# Tuning a minibinder against bacterioferritin

A tryptophan at the end of a helix marks one edge of this site on bacterioferritin, an iron-storage protein, here from Gammaproteobacteria. The binder is a helical miniprotein of 69 residues.

Target sequence: MADPRIVGYLNRAVAHELSAVQQYLAQARLTAMWGMSDVSECLRRDAQEELDHADRFMTRMFHYGVAPNGSQLAPVRLGRSMAELLERNRELEMDAVRLYDEAAVYCRRVGAAADAELFESILEDELEHVREIDAQDAAVR

Starting binder: MTQEELKKRFEKSKKKAIEELGKGEKEKAQKSLNIIADAALSFLLKHGNKKAFEEVSKVYKELDKKLKQ

Structure prediction before any mutation:
Amino acid sequence: MADPRIVGYLNRAVAHELSAVQQYLAQARLTAMWGMSDVSECLRRDAQEELDHADRFMTRMFHYGVAPNGSQLAPVRLGRSMAELLERNRELEMDAVRLYDEAAVYCRRVGAAADAELFESILEDELEHVREIDAQDAAVR
Amino acid sequence: MTQEELKKRFEKSKKKAIEELGKGEKEKAQKSLNIIADAALSFLLKHGNKKAFEEVSKVYKELDKKLKQ
């Protein structure tokens, strides 16, 4: 029987990643409407990366014989400026950092090495996203 | 877009934003500023050109400050 705490973390991760996909796609459309075609393209690529993360978490859930149940996505957070969009995105990425760090620590403690490695790998991607957001914010704040 | 094309787009939008601010056309100036911001971020994200990113960002911030006055 799968550890219900690990399955719970995986399910929360799926919901978070899909929320990020929705937010980045909405922002890509919004920034395109603002005439920021290159930023829009980058946001669409970010959305694809988050979708790939969701797929990896879902794959792990099916390994446990459990279907994803991400029935509620977080509300999309937009803004009136690039600076506000970056702020919303940083909040979203830091939520992921906290969740995946917590999950990885638990998985390591209970000897679930494969799950720990999954969360740690994606956590590193989210930390890189935060660094990229901070670099961009310096231009527009 | 090549870096040369991006530079030309930036210079055009900079000229437009200055003119629009001088006329008090804030909505048009905001659109021109968005294009300047897009250019700065494109230099950083698509071309890895940190020098151009910093130069264009400085212009963006100066004009944005004027828009918000």

All structures and binding effects described here come from computation, and none from measurement. Each mutant is made from the current lead and compared with it.

## The facing aspartates and the target's final helix

D38L, in binder helix 2, scores far below the starting design. Binder Asp38 packs against the target's Met36 and Asp38 and hydrogen-bonds to the backbone of target Asp38 and Val39. With leucine, no reliable pose emerges. The change removes a close pairing of negative charges, but the hydrogen bonds, which a leucine side chain cannot make, probably matter more.

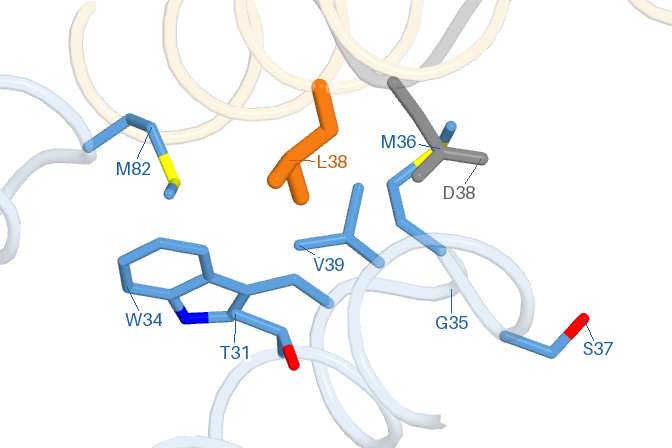
D38L near target Met36, Ser37 and Val39, with the old side chain gray, the new one orange and target residues blue. Here and below, any dashes link polar atoms that lie close in one sampled model; the discussion ignores those that don't recur across predictions.

S57A, in helix 3, is predicted to improve binding and becomes the current lead. Serine and alanine both rest against target Ala139, while binder Lys46 gains packing on target Glu41 and Cys42. Alanine favors helices and may suit a nonpolar neighbor better than a hydroxyl does.

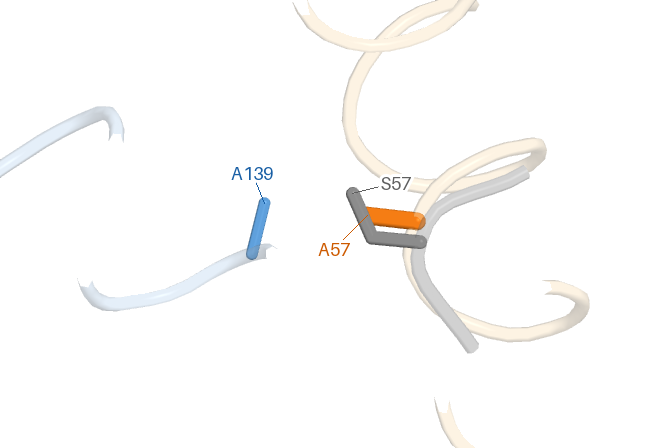
S57A beside target Ala139.

For K61I, the predicted effect is strongly negative. Binder Lys61 lies against target Ala139 and hydrogen-bonds to the backbone of Ala138; the mutant cannot be placed with confidence. Carbonyls near a helix's end often lack partners, and isoleucine has no amine to offer them, a plausible reason for the drop.

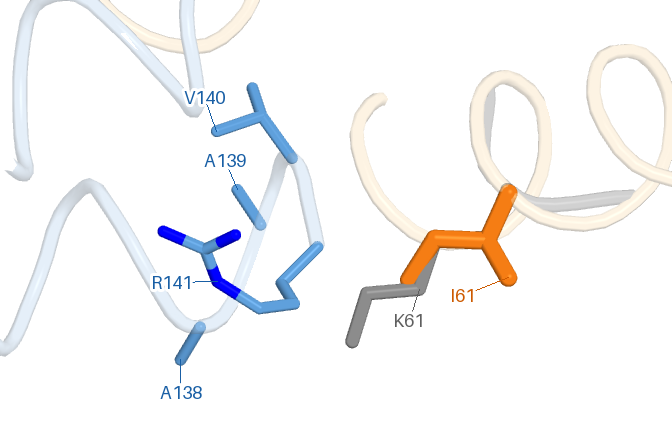
K61I overlaid on the earlier design's pose, with target Ala138 to Arg141.

## Along binder helices 2 and 3

L41A underperforms by a wide margin in silico. Binder Leu41 reaches target Val39, Met82 and Gln136, whereas alanine only grazes Val39 and Gln136. Binder Ala37, Asp38 and Phe53 pick up packing, and Lys46 loses what it gained on target Glu41 and Cys42. The rearrangement apparently cannot replace leucine's hydrophobic bulk.

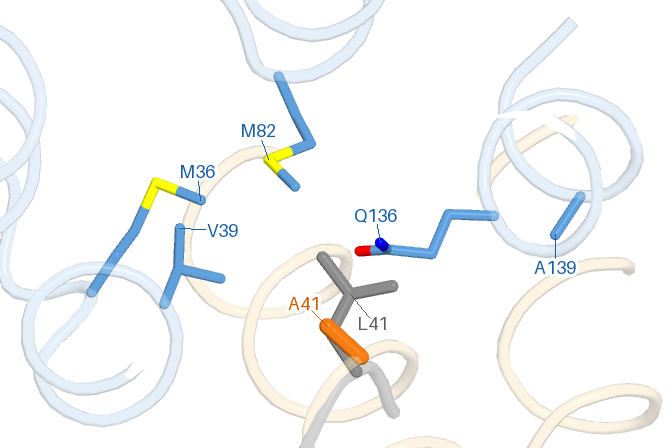
L41A among target Val39, Met82 and Gln136.

Y60H is predicted to impair binding severely. Binder Tyr60, in helix 3, covers target Val140, and the histidine version has no dependable pose. A smaller, more polar ring may be a poorer partner for valine.

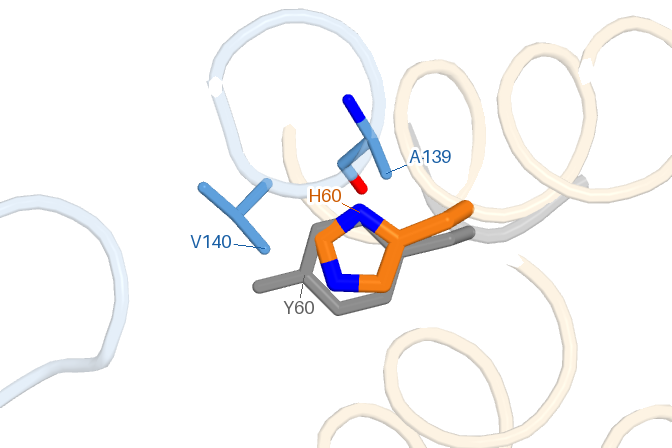
Y60H near target Ala139 and Val140.

E55K scores above the current lead and replaces it, joining S57A. Neither glutamate nor lysine at this helix 3 position touches the target consistently, so contacts do not explain the gain. A more positive binder might suit this acidic target, but that is conjecture.

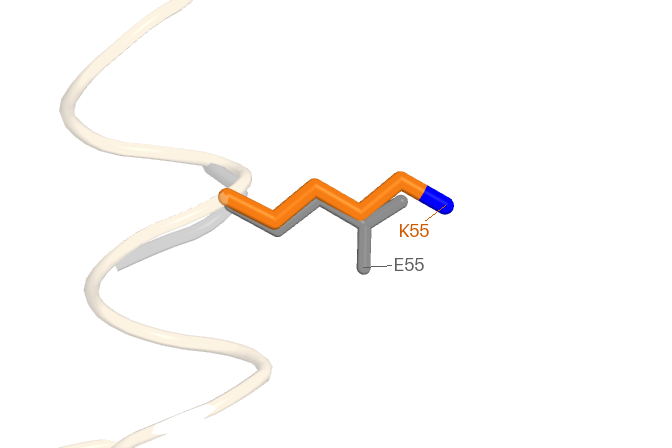
E55K, with no target residue close enough to draw.

L45F falls far below the current lead in score. Binder Leu45, in helix 2, packs on target Cys42 and Gln136, but phenylalanine leaves the complex unresolved. Both side chains are hydrophobic, which suggests that the rigid ring is the wrong size or shape for this space.

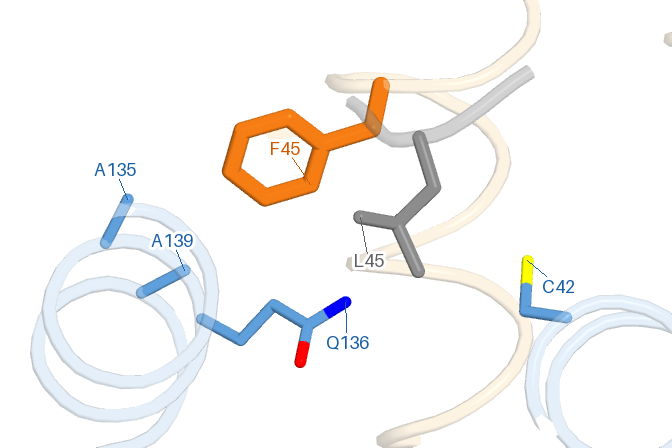
L45F near target Cys42 and Gln136.

The predicted effect of K46Y is sharply negative. Binder Lys46 forms salt bridges with target Asp38 and Glu41 and packs against them and Cys42, though it also lies near the positive Arg45. Tyrosine yields no trustworthy pose, probably because a neutral ring cannot pair with the acids.

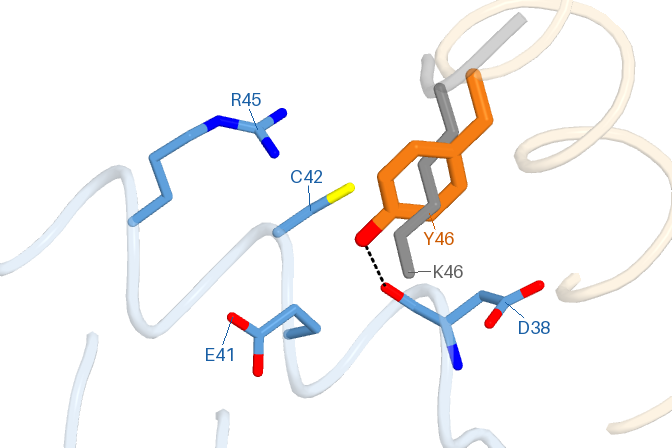
K46Y with target Asp38, Glu41, Cys42 and Arg45.

Y60V heavily underperforms in silico. Where binder Tyr60 meets target Val140, the valine mutant has no convincing placement. Taken with histidine, this suggests that neither a ring nor nonpolar character is enough. Tyrosine's size may matter, either at the interface or within the binder's own fold.

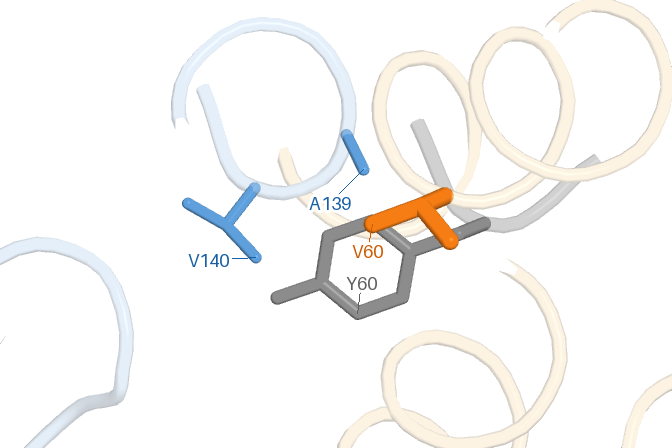
Y60V near target Ala139 and Val140.

## Around the target's Trp34 to Asp38 stretch

S42N scores far below the current lead. Binder Ser42, in helix 2, sits against target Asp38 and hydrogen-bonds to it; with asparagine, the pose is uncertain. An amide can donate hydrogen bonds too, so the likely difficulty is its extra size or different geometry.

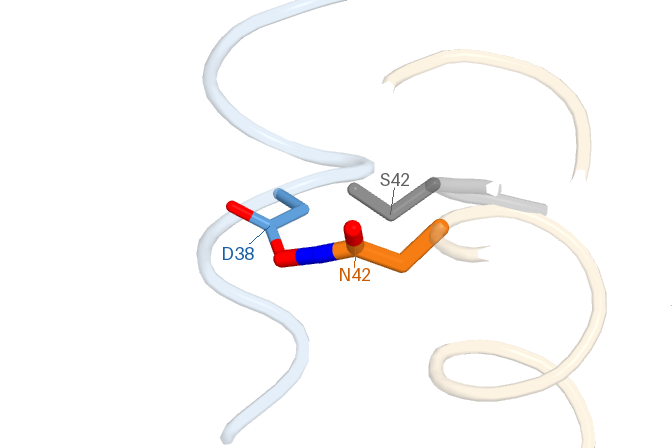
S42N beside target Asp38.

N34W is predicted to impair binding greatly. In the current lead, binder Asn34 of helix 2 packs on target Met36. Tryptophan could in principle bury more methionine surface, yet no reliable complex appears. The indole may be too bulky here.

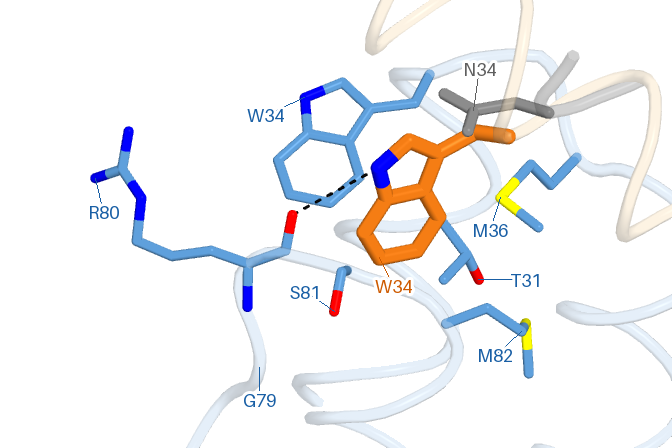
N34W near target Trp34, Met36 and Met82.

With I35L, the predicted effect is large and negative. Binder Ile35 merely brushes target Gly35, and the leucine mutant lacks a settled pose. So faint a contact does not explain the result; the altered branching might disturb the binder's own packing.

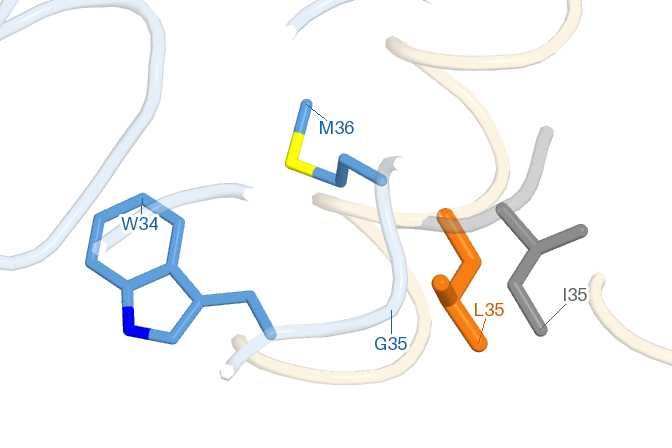
I35L near target Trp34, Gly35 and Met36.

D38F underperforms badly in silico. Phenylalanine cannot reproduce binder Asp38's hydrogen bonds to the backbone of target Asp38 and Val39, and its placement is unreliable. As with leucine, added hydrophobic surface seems no substitute for a polar anchor.

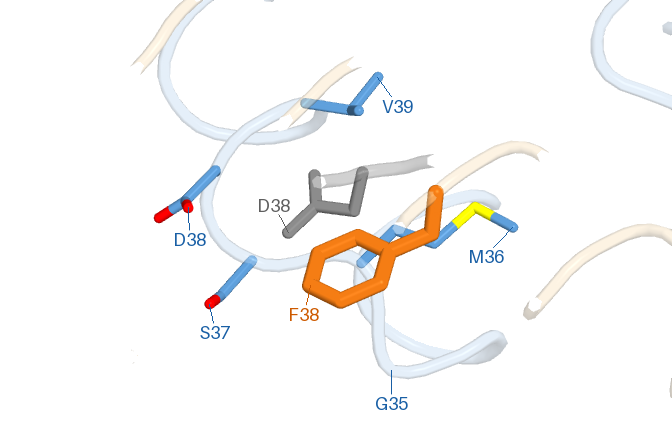
D38F along target Gly35 to Val39.

N34D scores far below the current lead. Aspartate nearly matches the shape of binder Asn34, which lies against target Met36, but gives no credible pose. It adds a charge and removes a hydrogen-bond donor. Considering tryptophan as well, the position appears to prefer a compact, neutral side chain.

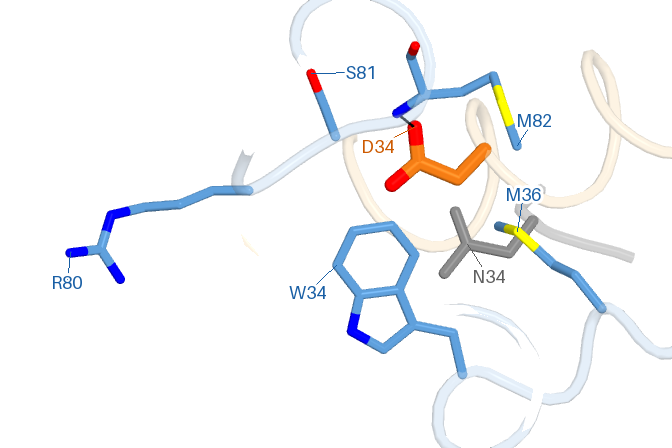
N34D near target Trp34, Met36 and Met82.

A37L outperforms the current lead by a wide margin in silico and is carried forward. Binder Ala37, in helix 2, scarcely reaches target Met36 and Val140, while leucine packs on both and on Met82. It probably fills a hydrophobic hollow that alanine leaves open. Binder Phe53 also gains packing on target Ala138, and Tyr60 loses its contact with Val140.

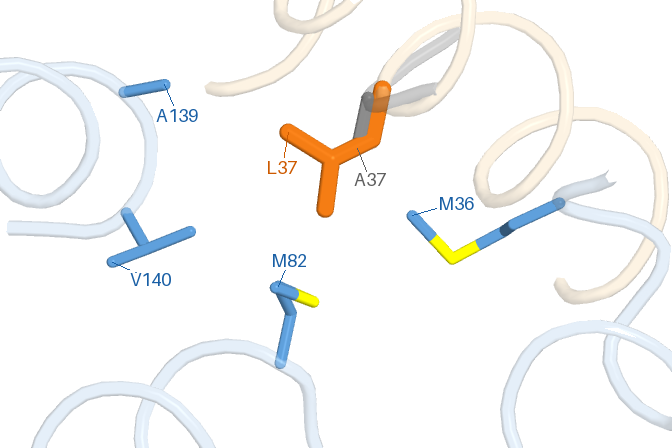
A37L among target Met36, Met82 and Val140.

S42D is predicted to impair binding drastically. It replaces binder Ser42's hydrogen bond to target Asp38 with an acid facing an acid, and no firm pose results. Repulsion may contribute, but the neutral asparagine also fares poorly, so serine's small hydroxyl may be what this spot needs.

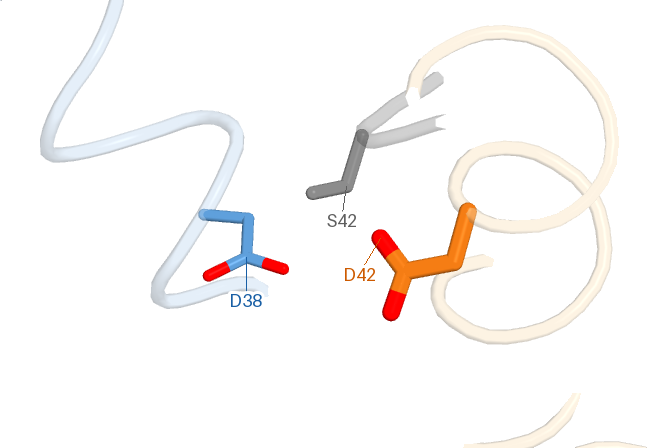
S42D beside target Asp38.

## The assembled interface

The best design combines S57A, E55K and A37L. It scores far above the start, and its interface is predicted with confidence.

Final binder: MTQEELKKRFEKSKKKAIEELGKGEKEKAQKSLNIILDAALSFLLKHGNKKAFEKVAKVYKELDKKLKQ

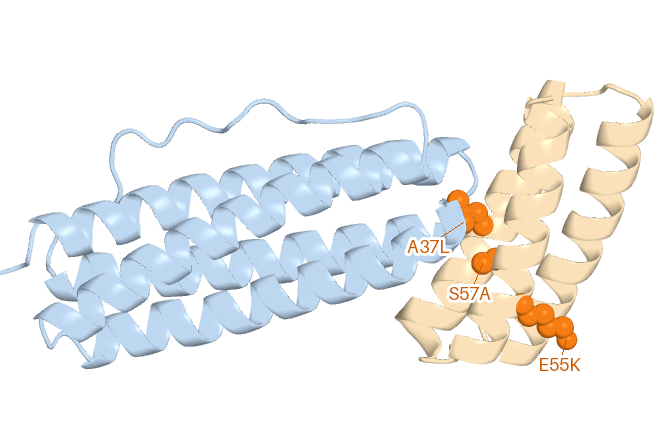
The final complex, with the target pale blue, the binder pale orange and side chains that differ from the start as orange spheres.

The predictions favor a hydrophobic center built from binder helix 2. Leu37 covers target Met36, Met82 and Val140, Leu41 reaches Val39, Met82 and Gln136, and Leu45 meets Cys42 and Gln136. Leucine suits all three positions, while alanine at 37 or 41 seems too small and phenylalanine at 45 seems ill fitting.

Beside that center, they favor specific polar partners. Binder Asp38 hydrogen-bonds to the target backbone from Ser37 to Val39, Ser42 hydrogen-bonds to target Asp38, and Lys46 pairs with target Asp38 and Glu41. Compact, neutral Asn34 packs on target Trp34 and Met36 and now bonds to the Trp34 backbone. Binder Arg9 bonds to the backbone of target Gly35, though its importance is untested.

On helix 3, the models prefer a small nonpolar Ala57 against target Ala139, Lys61 bonding to the backbone of target Ala138, and lysine at 55, away from the interface. They also support keeping binder Ile35 and Tyr60, although neither makes a firm target contact in the final model. The changes to avoid are nonpolar or aromatic replacements for the binder's charged anchors at 38, 46 and 61, and larger or acidic side chains at 34 and 42.